# Nanobody variants against a DUF2442 domain-containing protein

The target is a DUF2442 domain-containing protein from Bacillota.

Target sequence: MLRITRVDIVDDWTLDIELSNGHLILFDTRRLLETAPGYGILRKNEVLTRPRTDGQNIFWQDGPRLTLEEIMALLNRQGDNER

Starting nanobody, numbered sequentially along the chain: EVQLVESGGGLVQPGGSLRLSCAASGRTSSINFMAWYRQAPGKGRELVAGIFSDGSLLYADSVKGRFTISRDNAKNTLYLQMNSLRPEDTAVYYCAALVLLGAGGGGNLILGKPYWGQGTLVTVSS

This is the structural model for those sequences.
Amino acid sequence: MLRITRVDIVDDWTLDIELSNGHLILFDTRRLLETAPGYGILRKNEVLTRPRTDGQNIFWQDGPRLTLEEIMALLNRQGDNER
Amino acid sequence: EVQLVESGGGLVQPGGSLRLSCAASGRTSSINFMAWYRQAPGKGRELVAGIFSDGSLLYADSVKGRFTISRDNAKNTLYLQMNSLRPEDTAVYYCAALVLLGAGGGGNLILGKPYWGQGTLVTVSS
Repeated sequence: MLRITRVDIVDDWTLDIELSNGHLILFDTRRLLETAPGYGILRKNEVLTRPRTDGQNIFWQDGPRLTLEEIMALLNRQGDNER
Repeated sequence: EVQLVESGGGLVQPGGSLRLSCAASGRTSSINFMAWYRQAPGKGRELVAGIFSDGSLLYADSVKGRFTISRDNAKNTLYLQMNSLRPEDTAVYYCAALVLLGAGGGGNLILGKPYWGQGTLVTVSS
């Protein structure tokens, strides 16, 4: 089972996400921060700078939760080919 | 098989400068992202600065304005110029090379397992 082993904020909006297979995701949160309900609060309180993980989710204290399944779905739906 | 060898670490006073180098060899043509990570005692490894094959740059907010990443393609060498060093910059610095596995919309990138160098120690202390 694929798990999140580490998450860190790099700059104002980029997450460095490490997975249990050793792969990394550089995740650009700007679109979520601008468009998704509940994510705008991450910018107001500097909460975005302290992401946490329990292995299945990325979450922020008193903030939203982003599951690994949601991350993978966002990456797959934004991919070039669906063949 | 990519090999990475870092150099340039050492002891400096606060406010000083160091230049780190990372010589890359082997099958480097497939590498799409090169970066410096650092690991302070008792902490996890964190991304400091990165450079993509198209030349775009990524800096951690904690080093922006003080550190400059660069690459010499003819020498296959990655550099990190570190100015205005602070005690909190003390860490082992690692060079990393990563293959791009895929790109999602919105600037999201999926990268393979990094090739890592051995690390070079930077100590910033009076």

All structures and outcomes here are computed predictions, with no experimental confirmation.

## CDR2 and CDR3 along the target's strands

The first variant adds L58F in CDR2 and N108M in CDR3 to the starting design, the initial baseline. Predicted binding is much weaker. In the baseline, Leu58 rests on target Val10 and Thr14, while Asn108 lies against target Phe27 and Leu75 and hydrogen-bonds to Gln78 and the Asp28 backbone. Methionine cannot replace those polar bonds, which may matter, but the variant has no reliable placement on the target and neither mutation can be singled out.

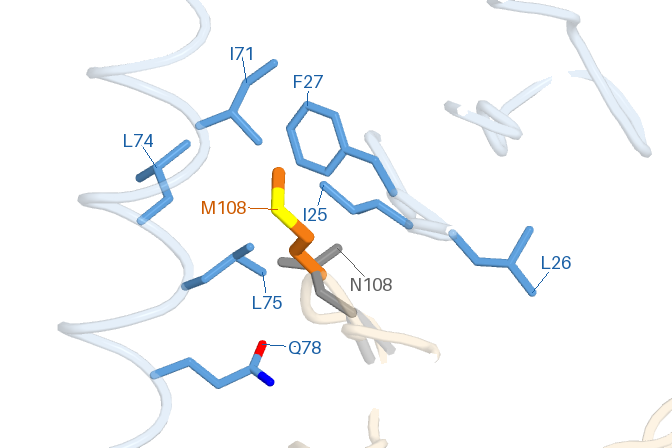
N108M near target Phe27, Leu75 and Gln78, with the old side chain in gray, the new one in orange and target residues in blue. Only one of the repeated predictions is pictured each time, with dashes for its possible hydrogen bonds; some don't hold up in repeat predictions, and the text doesn't count them.

G105P and L109Q, both in CDR3, give a predicted gain and form the new baseline. Pro105 sits against target Gln78, which glycine only grazes. Gln109 meets target Phe27 and Asp28 and hydrogen-bonds to the Asp28 backbone. The backbone bond to target Leu26 passes from binder residue 109 to Ile110, suggesting that the loop slides by one residue along the strand. In the framework, Lys64 gains a salt bridge to target Asp11, while Asp61 loses its bonds to target Val10 and Asp12.

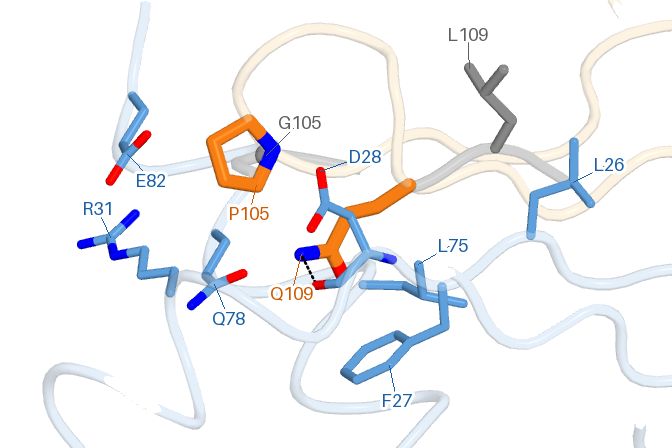
L109Q and G105P with target Leu26, Phe27, Asp28 and Gln78.

With L101T and P114Y in CDR3, the nanobody is far less likely to bind, by the model. Baseline Leu101 contacts target His23, and Pro114 fits against target Gly22, His23 and Leu24. Threonine offers less nonpolar surface, and tyrosine replaces a compact, rigid residue with a bulky one. Either could disturb this patch, but the variant's position is too uncertain to tell.

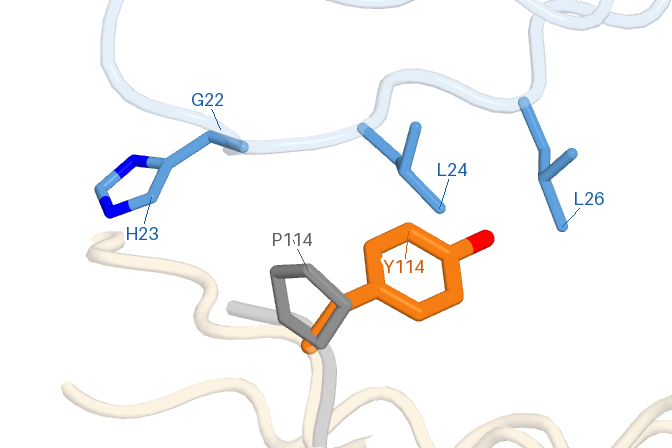
P114Y beside target Gly22, His23 and Leu24, with the variant laid onto the earlier design's pose.

Pairing L58R in CDR2 with G104S in CDR3 is computed to be favorable, and both are carried forward. Arg58 keeps leucine's contacts with target Val10 and Thr14, extends to Asp11 and Trp13, and hydrogen-bonds to Thr14. Binder Tyr59 also gains a backbone hydrogen bond to target Asp11. A long, basic side chain plausibly suits this acidic region, despite target Arg30 nearby. Ser104, like glycine, only brushes target Gly79, though its contribution is not separated from arginine's.

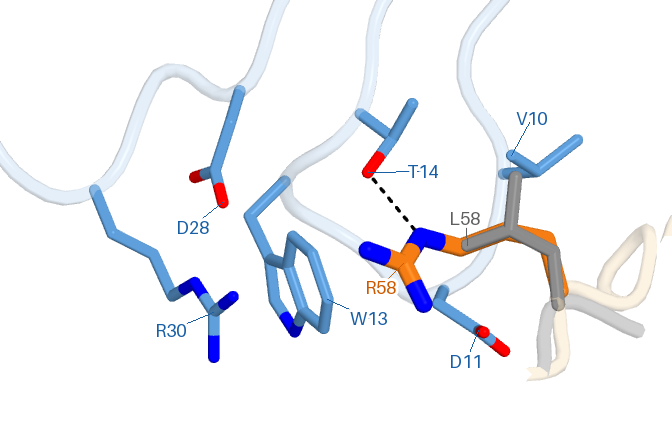
L58R among target Val10, Asp11, Trp13, Thr14 and Arg30.

R58I with the CDR3 mutation G106R produces a large predicted loss. The nanobody adopts a different pose, with Ile58 against target Leu68 and Glu69, away from the Val10 and Thr14 patch. Gly106 has only faint contact with target Gly79 and Glu82, whereas Arg106 ends up near the like charge of target Arg6. A branched residue at 58 or a bulky, charged one at 106 could each disfavor the earlier pose.

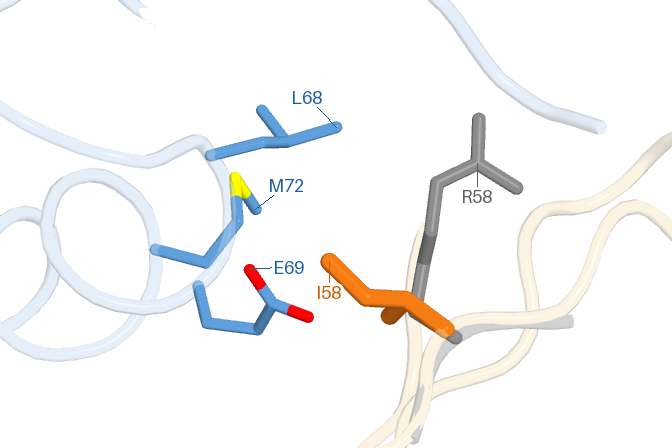
R58I near target Leu68, Glu69 and Met72, with the old binder laid onto the new pose.

## CDR3 between the Leu24–Asp28 strand and the Leu75 helix

The variant carrying Q109L and G112A is predicted to bind more tightly and becomes the baseline. Leu109 gives up glutamine's hydrogen bonds to target Asp28 and Gln78 and settles into a hydrophobic patch of Ile25, Phe27, Leu74 and Leu75. Ala112 keeps glycine's backbone bond to target Leu24 and, being less flexible, may steady that pairing. Binder Asn108 gains a backbone bond to target Asp28, and binder Arg58 forms a salt bridge with the same aspartate.

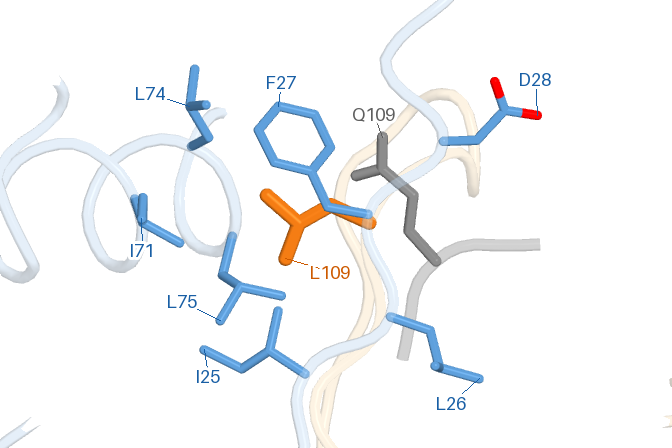
Q109L with target Ile25, Phe27, Leu74 and Leu75.

At the same positions, L109M and A112H are computed to be strongly unfavorable. His112 leans on target His23 and lacks the backbone bond to Leu24. Met109 leaves the hydrophobic patch and pairs with the backbone of target Leu26, as residue 109 does in the starting design. Binder Arg58 also loses hold of target Thr14. One reading is that histidine is too large to preserve the strand alignment.

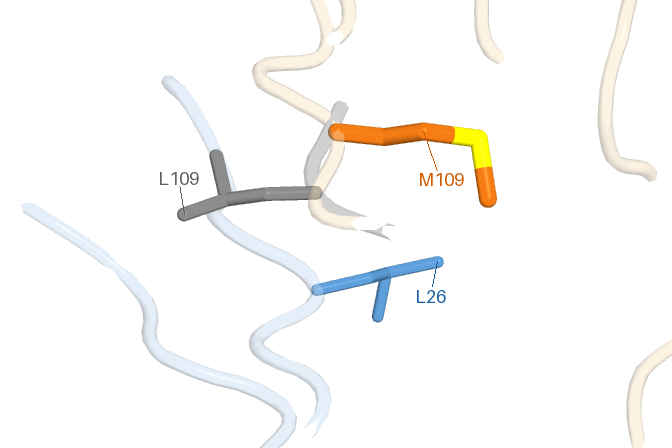
L109M beside target Leu26, with the old binder laid onto the new pose.

L109I plus L111V leaves predicted binding about the same, so the baseline stays. Ile109 retains target Phe27, Leu74 and Leu75 but no longer reaches Ile25. Val111 touches target Ile25 and Leu75, just as leucine does. This nonpolar surface appears to accept aliphatic side chains of different shapes.

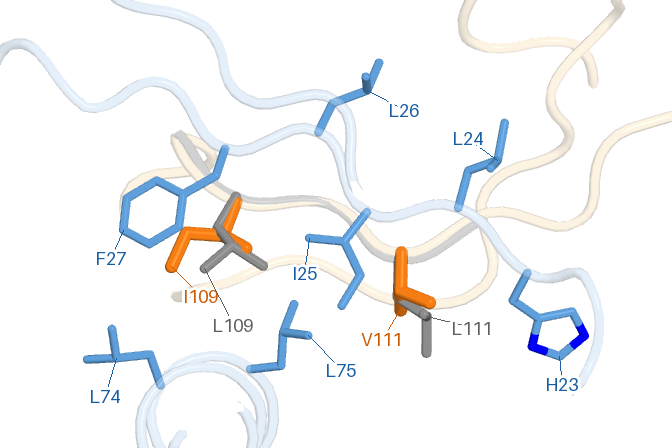
L109I and L111V against target Ile25, Phe27, Leu74 and Leu75.

## Around target Leu24 and Leu26

Combining L57D in CDR2 with L98N in CDR3 makes predicted binding much weaker. Leu98 covers target Leu24 and Leu26, whereas Asn98 scarcely reaches Leu24. Leu57 only skims target Asp11, and Asp57 has no consistent partner. Binder Arg58 loses its contact with target Thr14 as well. A polar amide is probably a poor cover for the target's leucines, although placing an acid near target Asp11 could also contribute.

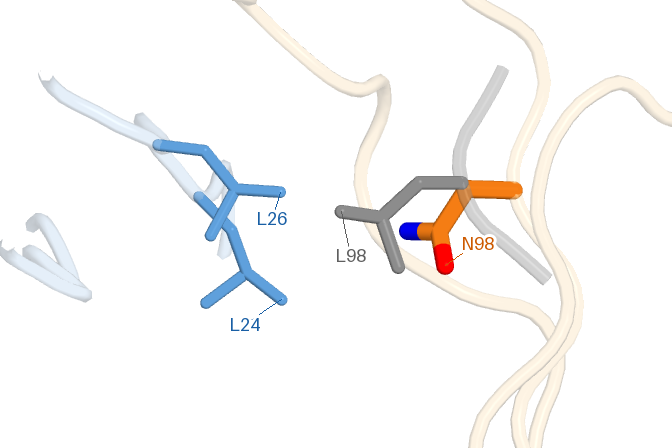
L98N beside target Leu24 and Leu26.

F33M in CDR1 and A103L in CDR3 bring a large predicted loss. Met33 still contacts target Leu26, as phenylalanine does, but binder Phe52 no longer does so. Contacts from binder Leu47 to target Asp16 and from binder Arg58 to target Thr14 also drop away. Leu103 lacks even alanine's light touch on target Leu75. The flat ring at 33 may organize the packing around target Leu26, or the larger residue at 103 may distort CDR3.

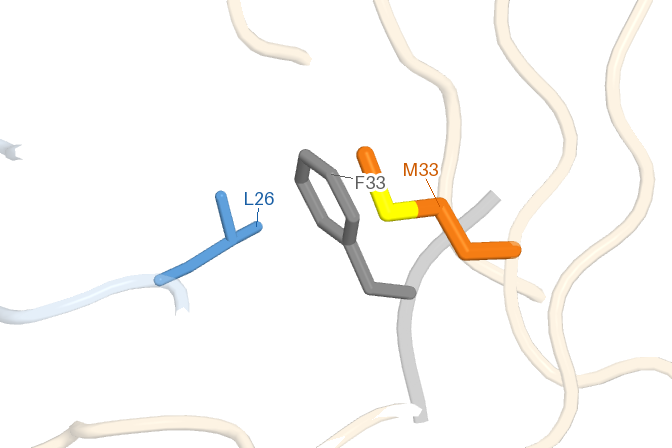
F33M next to target Leu26.

By the model, a variant with A103S and A112G in CDR3 is far less likely to bind. The contacts explain little of this. Gly112 keeps the backbone bond to target Leu24, Ser103 stays at the fringe near target Leu75 and Gln78, and binder Arg58 loses contact with target Val10. Added flexibility at 112 would fit the earlier gain that accompanied alanine, but an effect of Ser103 on loop shape is also possible.

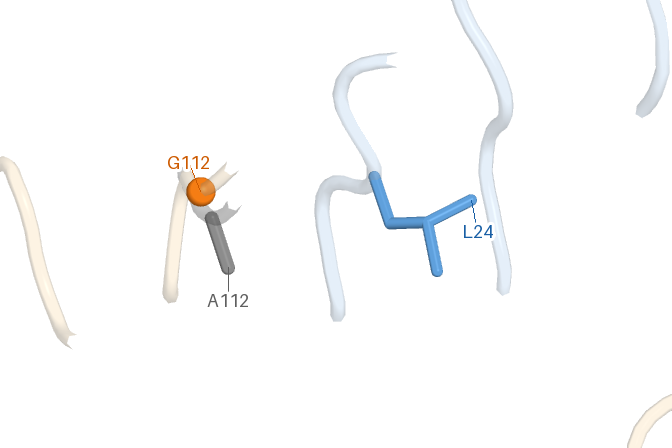
A112G next to target Leu24.

## The Asp11 loop and the helical side of the site

Y59N in CDR2 with L109M in CDR3 is computed to be roughly neutral and is not kept. Asn59 hydrogen-bonds through the backbone to target Asp11, where Tyr59 has only slight contact, while binder Arg58 loses its salt bridge to target Asp28. Met109 occupies leucine's hydrophobic patch and also reaches target Ile71. Since methionine is tolerated here, His112 is the likelier cause of the loss with L109M and A112H.

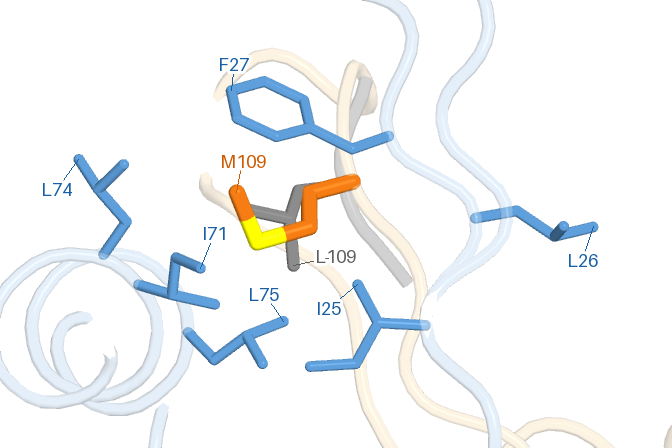
L109M among target Ile25, Phe27, Ile71, Leu74 and Leu75.

R58L and S104G restore two starting residues, and predicted binding hardly changes. Leu58 touches target Thr14 without arginine's hydrogen bond or its salt bridge to target Asp28. Residue 104 remains marginal near target Leu74 and Leu75. The opposite exchange gave a predicted gain earlier, so its benefit seems to depend on context and may fade once CDR3 carries Leu109 and Ala112. The baseline keeps Arg58 and Ser104.

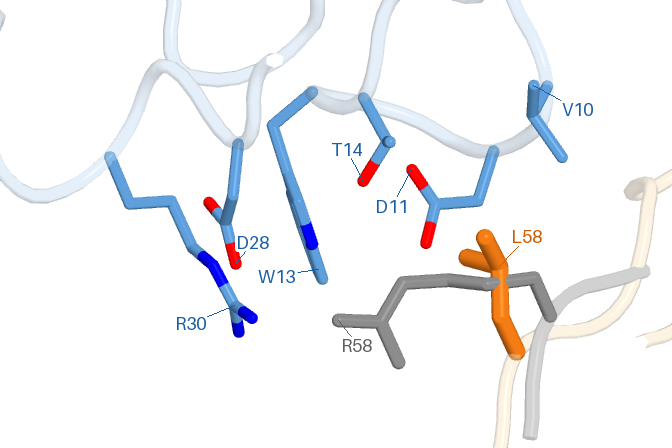
R58L with target Val10, Thr14, Asp28 and Arg30.

A variant with P105L and L109I in CDR3 is predicted to bind about as tightly as the baseline, which stands. Pro105 rests against target Arg77, while Leu105 only grazes target Arg31, Leu74 and Gln78. Ile109 again holds target Phe27, Leu74 and Leu75. The salt bridge to target Asp11 passes from binder Lys64 to Arg58. Proline's contact at the rim appears dispensable in this setting.

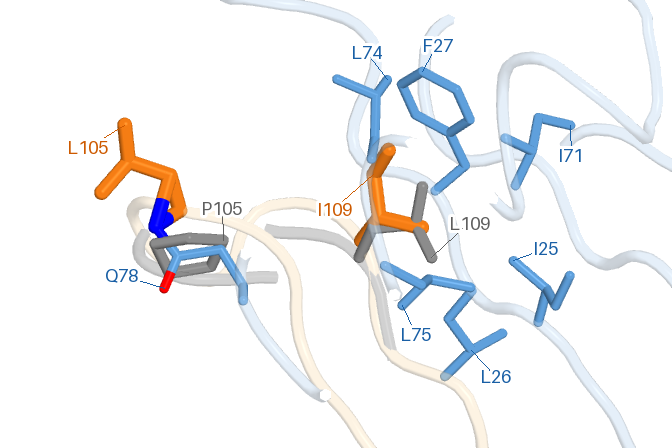
L109I and P105L near target Phe27, Leu74, Leu75 and Gln78.

R58L together with G106Y gives neither a predicted gain nor a loss and is set aside. Leu58 lies on target Val10 and Thr14 without arginine's polar bonds. Tyr106 reaches target Arg31 from a position where glycine has no lasting contact. Binder Asp61 regains its backbone bond to target Val10, while binder Lys64 loses its salt bridge to target Asp11. These changes may offset one another, and bulk alone seems acceptable at 106.

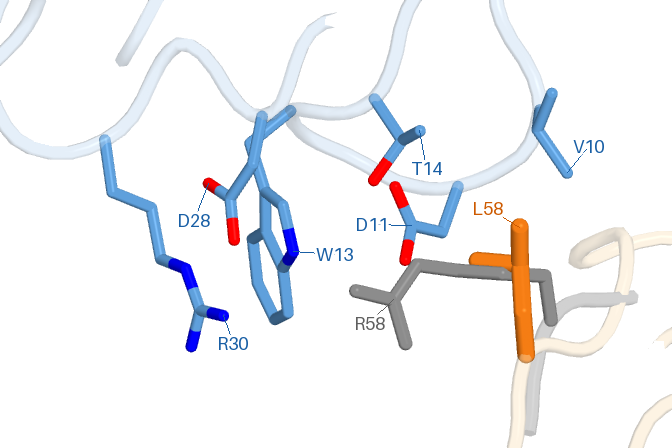
R58L beside target Val10, Asp11 and Thr14.

With S104N and L111F in CDR3, the nanobody is predicted to bind more weakly. Asn104, like serine, makes only glancing contact with target Leu74 and Leu75. Phe111 keeps leucine's contacts with target Ile25 and Leu75 and adds His23, so the contacts offer no clear cause. Because valine is tolerated at 111, the larger ring may be crowding the space between strand and helix, though Asn104 cannot be excluded.

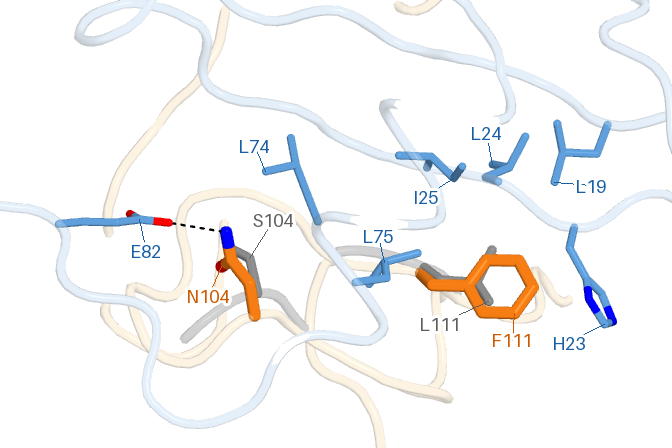
L111F and S104N with target His23, Ile25, Leu74 and Leu75.

Y59W in CDR2 and K113E in CDR3 leave predicted binding essentially level, and the baseline is unchanged. Trp59 makes the same backbone bonding to target Asp11 as Asn59, which suggests that it needs no particular side chain. Glu113 lies against target His23 as lysine does, so charge seems to matter little there. Binder Leu47 loses contact with target Asp16.

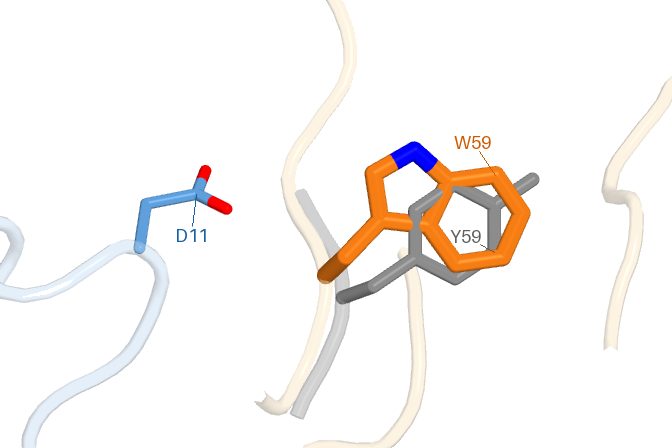
Y59W next to target Asp11.

R58L combined with L109A is computed to make little difference and is not adopted. Leu58 again sits on target Val10 and Thr14, and binder Lys64 loses its salt bridge to target Asp11. Ala109 keeps only target Phe27 from leucine's patch, while binder Ser104 moves against target Leu74, perhaps compensating. Filling the patch thus appears unnecessary, which points toward Ala112 as a source of the earlier gain with Q109L and G112A, without proving it.

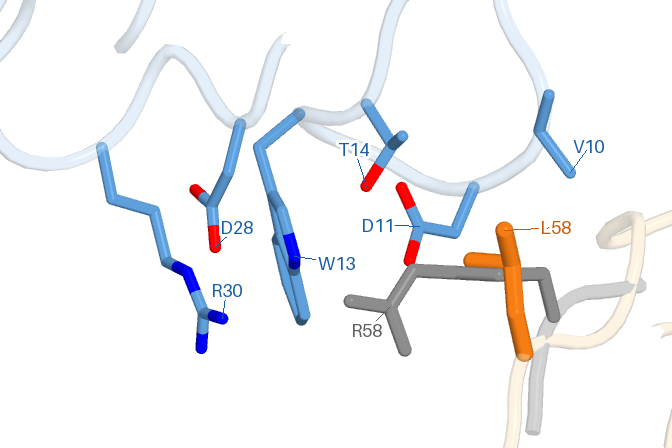
R58L among target Val10, Asp11, Thr14 and Asp28.

## The whole interface

The best design is the baseline established by Q109L and G112A, and its predicted binding is much stronger than that of the start. It carries L58R, G104S, G105P and G112A, with residue 109 back at leucine.

Its sequence: EVQLVESGGGLVQPGGSLRLSCAASGRTSSINFMAWYRQAPGKGRELVAGIFSDGSLRYADSVKGRFTISRDNAKNTLYLQMNSLRPEDTAVYYCAALVLLGASPGGNLILAKPYWGQGTLVTVSS

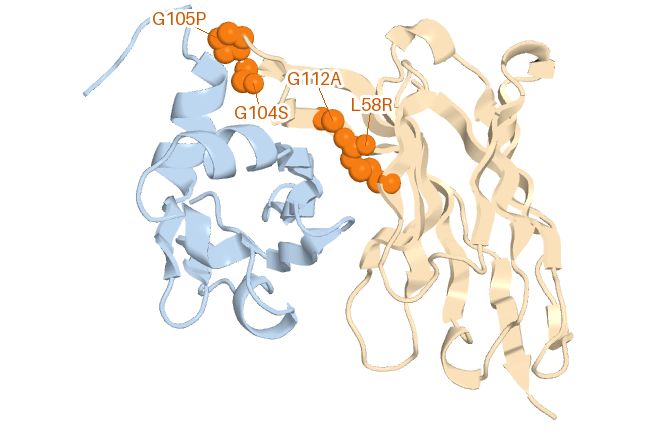
The whole final complex, with the target in pale blue, the binder in pale orange and side chains that differ from the start as orange spheres.

The predictions favor a CDR3 that pairs with the target's strand, with backbone bonds from binder Asn108, Ile110 and Ala112 to target Asp28, Leu26 and Leu24, respectively. Alanine is the preferred residue among those tried at 112, plausibly because it is small yet stiffer than glycine. Binder positions 109 and 111 face a nonpolar surface around target Ile25 and Leu75. Leucine, isoleucine, methionine and alanine all serve at 109, and leucine or valine at 111.

They also favor hydrophobic cover for target Leu24 and Leu26 from binder Phe33, Phe52 and Leu98, with binder Leu101 and Pro114 against target His23. Near the acidic loop, binder position 58 takes arginine or leucine against target Val10 and Thr14. The framework supplies polar partners, with Tyr37, Arg45 and Lys64 meeting target Asp16, Glu18 and Asp11, though these positions are not varied. Binder positions 59, 105 and 113 tolerate the replacements tried in the best design.

What to avoid is inferred from paired mutations, so each case is provisional. The predictions disfavor variants with glycine or histidine at 112, phenylalanine at 111, polar residues at 98 or 101, phenylalanine or isoleucine at 58, or arginine at 106. They favor keeping Phe33, Ala103, Asn108 and Pro114, and preserving the strand pairing and its hydrophobic cover ahead of adding contacts at the rim.